# Reshaping a minibinder against ribosomal protein S18-alanine N-acetyltransferase

The binder covers a varied surface on ribosomal protein S18-alanine N-acetyltransferase from Erysipelotrichia. The site runs from an acidic helix bearing a tyrosine, across strands rich in threonine and nonpolar side chains, to neighbouring loops.

Target sequence: MSFKTHIRLMTIDDLDQVMEIENDSFVAPWQRQDFLYELNDNPVNVIFVLEVEVNGKNEIAGFIDFMVTFNSSTISQIAISERYRHHKLGTKLLNKMFEYLRNDYREIVETITLEVRTHNKSAIAFYEKNGFEGVLIKPHYYDNGDDALYMVRRLI

Starting binder sequence: MEKWKQYEAVTRTEKRIENQADLLGFLIEEGELSDEKIIKRLEDIIELGEELIEKYEEFLEELKQ

This is the structural model for those sequences.
């Protein structure tokens, strides 16, 4: 059974649901004030939420948070609620990001980058399926001492 | 202005510089960039560096008052 999905810009009304997903998804989750800064005070940042409609009710199933800097864009976070994982919704969020960059930054943004923990094999496989390539390791990048894999995807 | 917002402004600018520097290094290693393109990317990084200095100066000035 497929869900009806809709991807749109995050608003402040989404914050409670986004915080729930954030806290469930990440070892060192962002705080509420981090999202408030990104929404209100960071003009280079974009957050899309993925809504699902189930039994006539809408809820947030995931989000993607990214920045644009000159000719590159960096994914800060992507997460899907545990309830909705394994339905390719992460790919839908990535494709929305790619489409947005192609339309709003046509021929300006050339490259997309991210960091991911080297031991997070499922995330790395997800990014590789979506055209990202691991290119270097940043040792002890995370506060707990974990290494990061720096991944790059060309958009042009 | 709240100290938290000034801290966020600084740390976001630092992250943007890091990402640009990492990407430049990768692209140089691949041999894809002309000198002209490398110069442009260095100028972009310098622009971010100037922005970062400005943000630190604003933060410092507020603390001194």
């Amino acid at each position: 059974m497929s869900f009806k999905t809709h991807i749109r810009l995050m608003t402040i009304d989404d914050l409670d649901q986004v915080m729930e997903i954030e806290n469930d998804s990440f070892v060192a989750p962002w705080q509420r004030q981090d999202f408030l800064y990104e929404l209100n005070d960071n003009p280079v940042n974009v957050i899309f939420v993925l809504e699902v409609e189930v039994n006539g009710k809408n809820e947030i199933a995931g989000f993607i948070d990214f920045m644009v800097t000159f000719n590159s864009s960096t994914i800060s976070q992507i997460a899907i609620s545990e309830r909705y994982r394994h339905h390719k919704l992460g790919t839908k969020l990535l494709n929305k990001m790619f489409e947005y960059l192609r339309n709003d930054y046509r021929e300006i943004v050339e490259t997309i980058t991210l960091e991911v923990r080297t031991h997070n094999k499922s995330a790395i496989a997800f990014y590789e399926k979506n055209g990202f390539e691991g290119v270097l390791i940043k040792p002890h990048y995370y506060d707990n001492g974990d290494d990061a894999l720096y991944m790059v995807r060309r958009l042009i | 202005m709240e100290k938290w917002k000034q801290y966020e402004a600084v740390t976001r600018t630092e992250k943007r510089i890091e990402n640009q520097a990492d990407l430049l290094g990768f692209l140089i290693e691949e041999g894809e960039l002309s000198d002209e393109k490398i110069i442009k990317r260095l100028e972009d990084i310098i622009e971010l560096g100037e922005e970062l200095i400005e943000k630190y100066e604003e933060f410092l000035e507020e603390l001194k008052q």

The 65-residue binder lays its first helix along this surface, while its second helix meets the target loop around Phe70. All structures and binding outcomes here are computational predictions, not measurements. Each variant is compared with its parent, the best design up to that point.

## 1. E8D

Binder Glu8 rests against target Tyr37, near the similarly charged Asp34. Shortening it is predicted to strengthen binding, and E8D is carried forward. Asp8 keeps both neighbours and now touches Asp34, while binder Glu18 gains a hydrogen bond to target Tyr141, and binder Arg16 to the target backbone. Since the like charges remain close, the benefit may come from a small resettling of the helix.

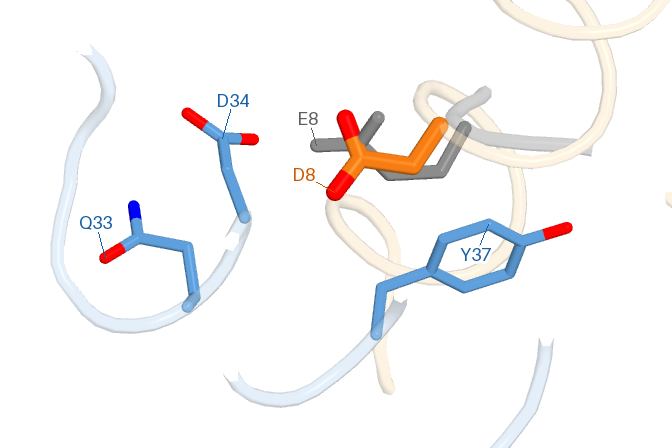
E8D, with the old side chain gray, the new one orange, and target Gln33, Asp34 and Tyr37 blue. In every panel, a dashed line is a polar contact in that particular model; the text counts only contacts that most of the models share.

## 2. Q20N+D22I

Binder Gln20 hydrogen-bonds to target Ser72 and the Thr69 backbone, while binder Asp22 pairs with target Lys138 and touches Tyr150. The result is a large predicted loss, with no reliable placement of the binder. Removing polar links is a plausible cause, but neither substitution can be singled out.

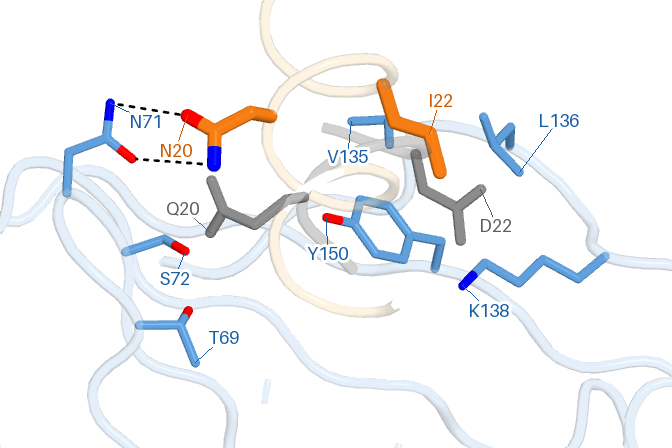
Q20N+D22I near target Thr69, Ser72, Lys138 and Tyr150.

## 3. Q20S

This variant changes only binder Gln20, the partner of target Thr69 and Ser72. It is predicted to be neutral, and the parent stays. Ser20 gives up the hydrogen bonds and merely grazes Thr69, suggesting that those bonds are dispensable.

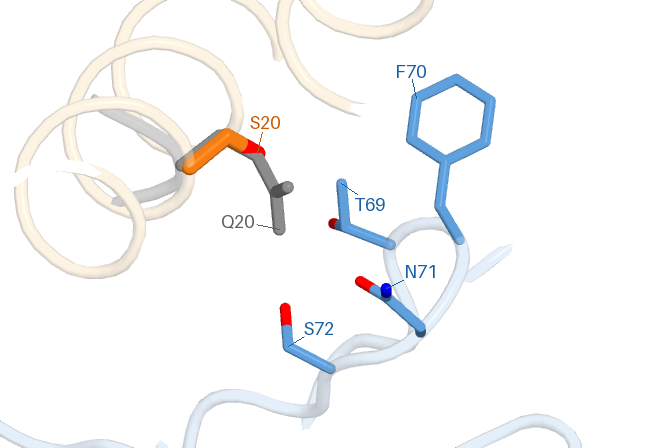
Q20S beside target Thr69, Phe70, Asn71 and Ser72.

## 4. L23M+D44L

Binder Leu23 sits on target Thr111 and Thr113, and binder Asp44, in the second helix, meets target Phe70. Together the substitutions are predicted to weaken binding greatly. No dependable bound arrangement emerges, so contacts cannot explain the loss.

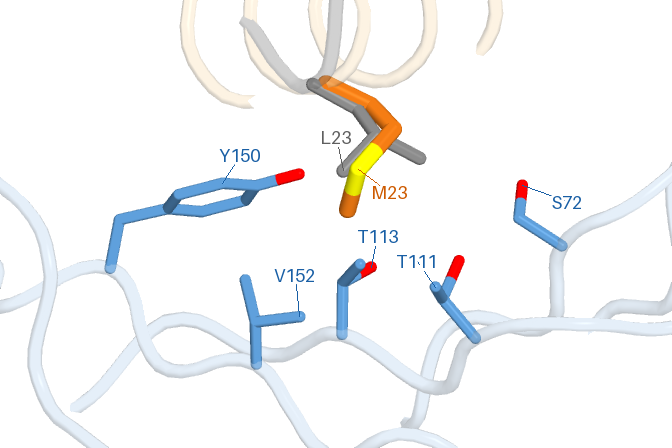
L23M among target Thr111, Thr113, Tyr150 and Val152.

## 5. N19D+D44N

Binder Asn19 hydrogen-bonds to target Thr74 and, through its backbone, Tyr150; binder Asp44 lies against target Phe70. Exchanging amide and acid gives a predicted gain, and both substitutions join the parent. The Thr74 and Phe70 contacts persist, although Asp19 brings negative charge near target Glu115. A neutral amide may suit the aromatic ring better, but the contacts do not show which substitution helps.

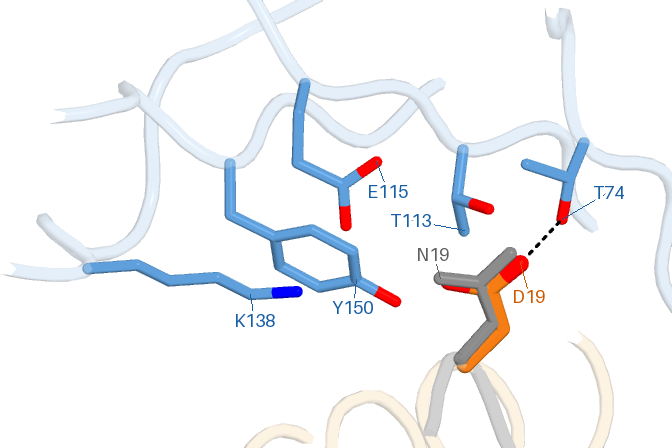
N19D with target Thr74, Glu115, Lys138 and Tyr150.

## 6. K5N

Binder Lys5 forms a salt bridge with Asp41 on the target's acidic helix. Asparagine here is predicted to be deleterious. It hydrogen-bonds to target Gln33 and Asp41 and touches Tyr37, but these contacts apparently cannot replace the attraction between opposite charges.

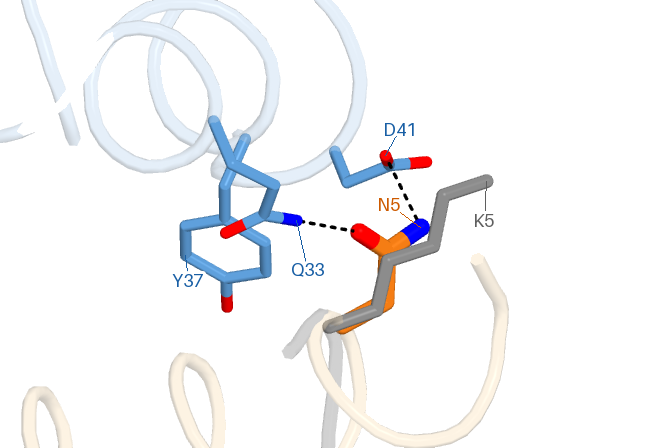
K5N facing target Gln33, Tyr37 and Asp41.

## 7. L27W+E32W

Binder Leu27 brushes target Arg154, which forms a salt bridge with Glu32 in the binder's loop. The tryptophans are predicted to weaken binding. Trp27 settles against target Thr111 and Arg154, whereas Trp32 hardly reaches that arginine. The added packing may be worth less than the lost charge pair.

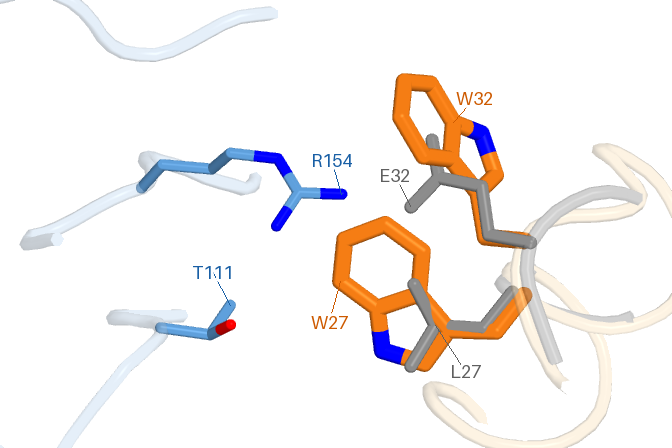
L27W+E32W near target Thr111 and Arg154.

## 8. Q20R

In the parent, binder Gln20 contacts target Thr69 and hydrogen-bonds to Ser72. Arginine brings a large predicted loss and leaves the binder's position uncertain. Because serine is tolerated here, excess length or positive charge is a likelier cause than a missing hydrogen bond.

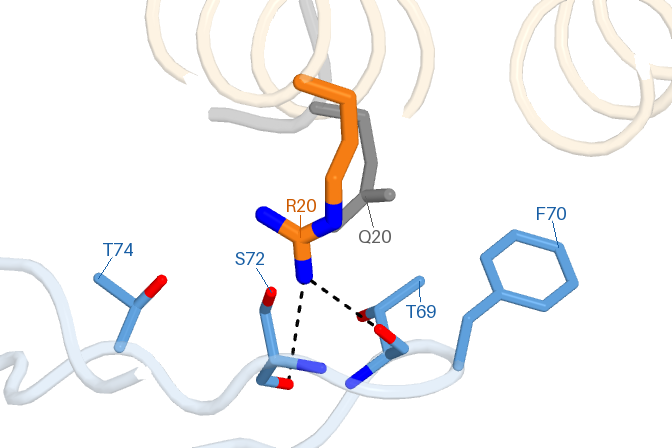
Q20R with target Thr69, Phe70, Ser72 and Thr74.

## 9. D8L

Binder Asp8 touches target Tyr37 and remains close to the negative Asp34. Leucine is predicted to be beneficial, making this variant the parent. Leu8 keeps the ring contact, and binder Arg12 gains a salt bridge to target Asp34. Removing the acid probably relieves repulsion while offering the tyrosine a nonpolar partner.

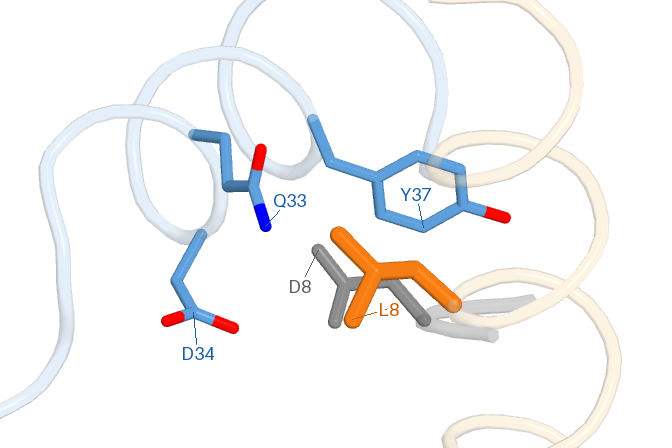
D8L beside target Gln33, Asp34 and Tyr37.

## 10. R12L

Binder Arg12 bridges target Asp34 and Glu38 and lies against Tyr37. Replacing it is predicted to weaken binding sharply. Leu12 loses these contacts and touches target Asn42 instead, suggesting that the acidic patch needs a long, positive side chain.

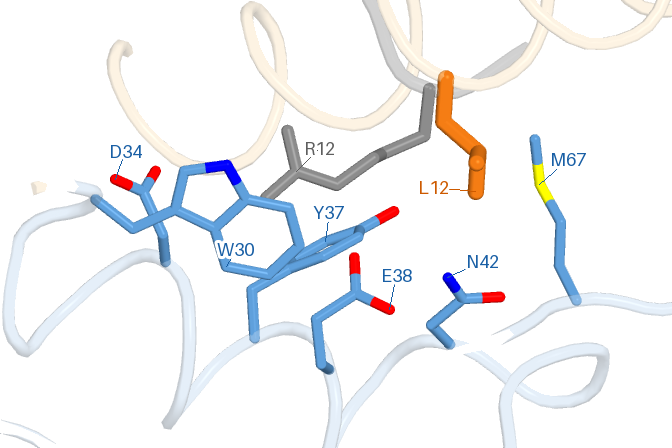
R12L among target Asp34, Tyr37, Glu38 and Asn42.

## 11. R16Y+L23V

Binder Arg16 stretches over target Val44 and Met67 and hydrogen-bonds to Thr69. Binder Leu23 touches target Thr111, with its backbone bonded to Tyr150. This pair is predicted to be strongly deleterious. Tyr16 retains the packing but bonds to target Asn42 instead, and Val23 scarcely reaches the strands. Lost charge, looser packing or both could be responsible.

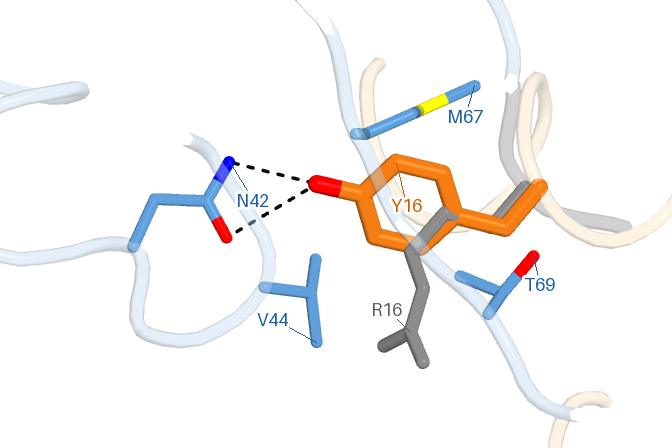
R16Y with target Asn42, Val44, Met67 and Thr69.

## 12. A9G

The methyl group of binder Ala9 touches target Tyr37. Removing it leaves predicted binding essentially unchanged, and the parent is retained. Gly9 makes only faint contact with the ring, so the methyl seems to contribute little.

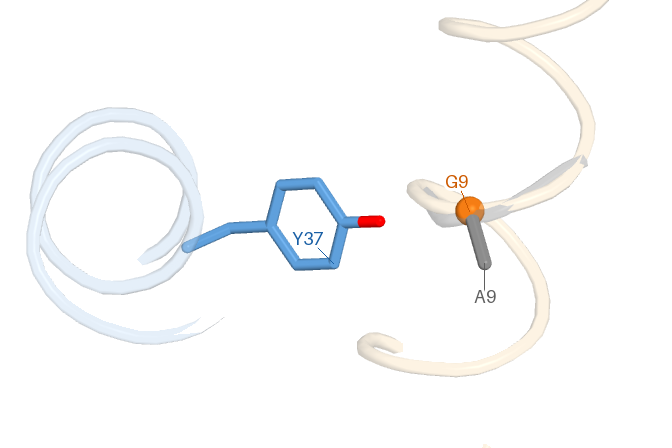
A9G next to target Tyr37.

## 13. L23V+E30K

Binder Leu23 contacts target Thr111 and Tyr150, while binder Glu30 pairs with target Arg154. The combination is predicted to be neutral and is not kept. Both new side chains only skim the target, though binder Asp19 gains a hydrogen bond to target Ser72. Tolerance of valine here points toward R16Y as the main problem in variant 11, without proving it.

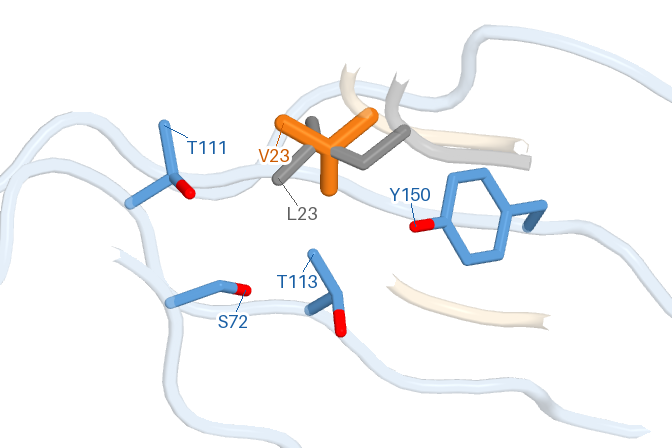
L23V among target Ser72, Thr111, Thr113 and Tyr150.

## 14. F26M+N44D

Binder Phe26 covers target Val135 and Val152, and binder Asn44 meets target Phe70. A predicted loss follows, although both positions keep their partners. Flexible methionine may cover the valines less well, or the restored acid may suit Phe70 poorly; the contacts do not decide between them.

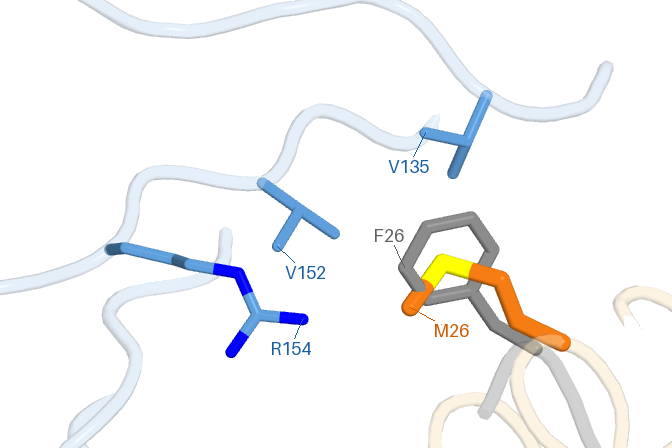
F26M near target Val135, Val152 and Arg154.

## 15. D19H+Q20L

Binder Asp19 and Gln20 hydrogen-bond to target Thr74 and Ser72, respectively. Changing both is predicted to weaken binding. His19 bonds to target Thr74 and Glu115, and Leu20 rests on target Thr69 and Phe70. However, binder Lys15 loses its salt bridge to Glu115, which may outweigh the new contacts.

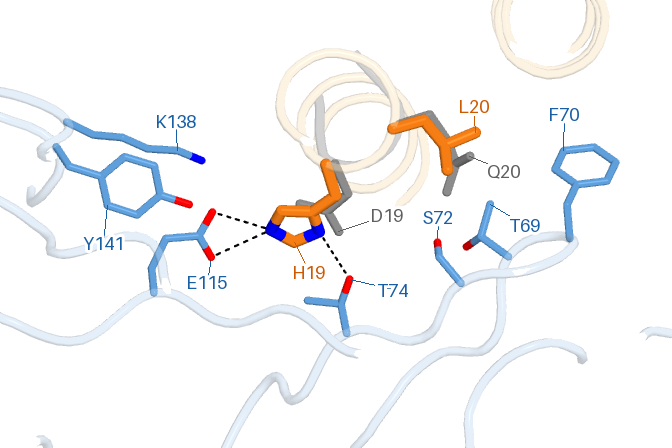
D19H+Q20L with target Thr69, Phe70, Ser72, Thr74 and Glu115.

## 16. R41L

Binder Arg41, on the second helix, makes only glancing contact with target Asn71 and Glu110. Leucine is predicted to be deleterious. It stays marginally in touch with Asn71, while binder Asp19 and Leu23 lose packing against the target strands. The arginine may help seat the binder through longer-range attraction to Glu110.

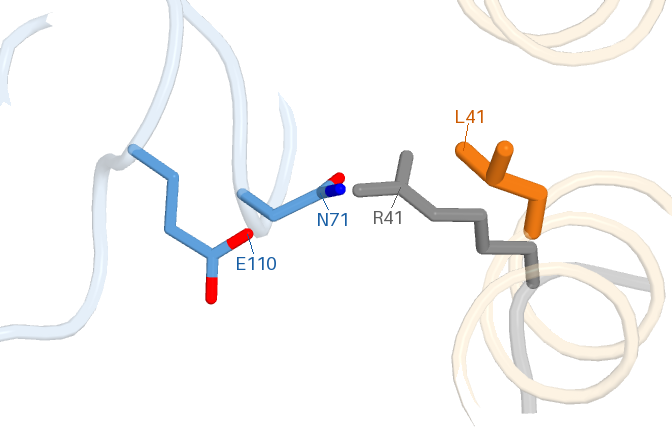
R41L beside target Asn71 and Glu110.

## 17. R12S+L48F

Binder Arg12 pairs with target Asp34 and Glu38, and binder Leu48 leans on target Phe70. The predicted loss is large. Ser12 hydrogen-bonds to target Asn42, and Phe48 shifts onto target Thr69. As with R12L, the missing salt bridges are a likely cause, though L48F may contribute.

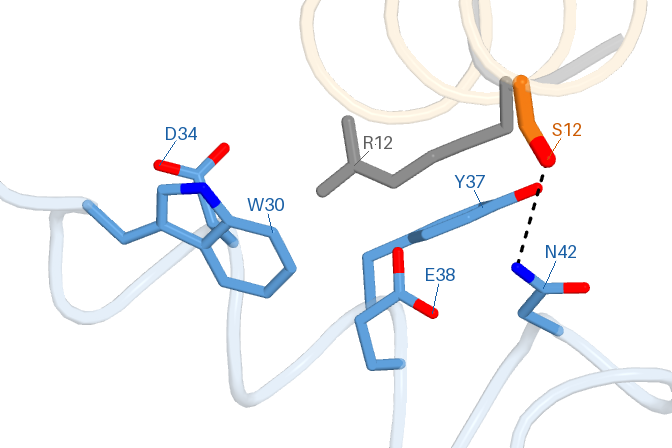
R12S among target Asp34, Tyr37, Glu38 and Asn42.

## The final design and what the target favors

The best design is variant 9, which carries E8L+N19D+D44N relative to the start and shows a large predicted gain over it, with a confidently modelled interface.

Final binder sequence: MEKWKQYLAVTRTEKRIEDQADLLGFLIEEGELSDEKIIKRLENIIELGEELIEKYEEFLEELKQ

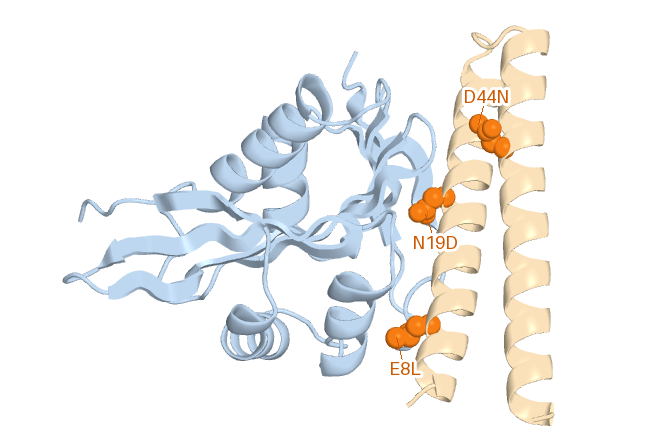
The final complex, with the target pale blue, the binder pale orange and side chains that differ from the start as orange spheres.

Against the target's acidic helix, the predictions favor positive binder residues, above all Arg12 and also Lys5, with nonpolar Leu8 facing target Tyr37. They also favor keeping binder Arg41 near target Glu110.

Elsewhere the evidence comes from paired substitutions and is less certain. It supports binder Arg16 across target Val44 and Met67, aromatic Phe26 over the target's valines, and the binder combination of Asp19 and Asn44 at target Thr74 and Phe70. Binder position 20 accepts glutamine or serine, both neutral and polar, and position 9 tolerates losing its methyl group.

The predictions disfavor arginine at binder position 20 and, in most variants, trading a salt bridge for extra packing or neutral hydrogen bonds.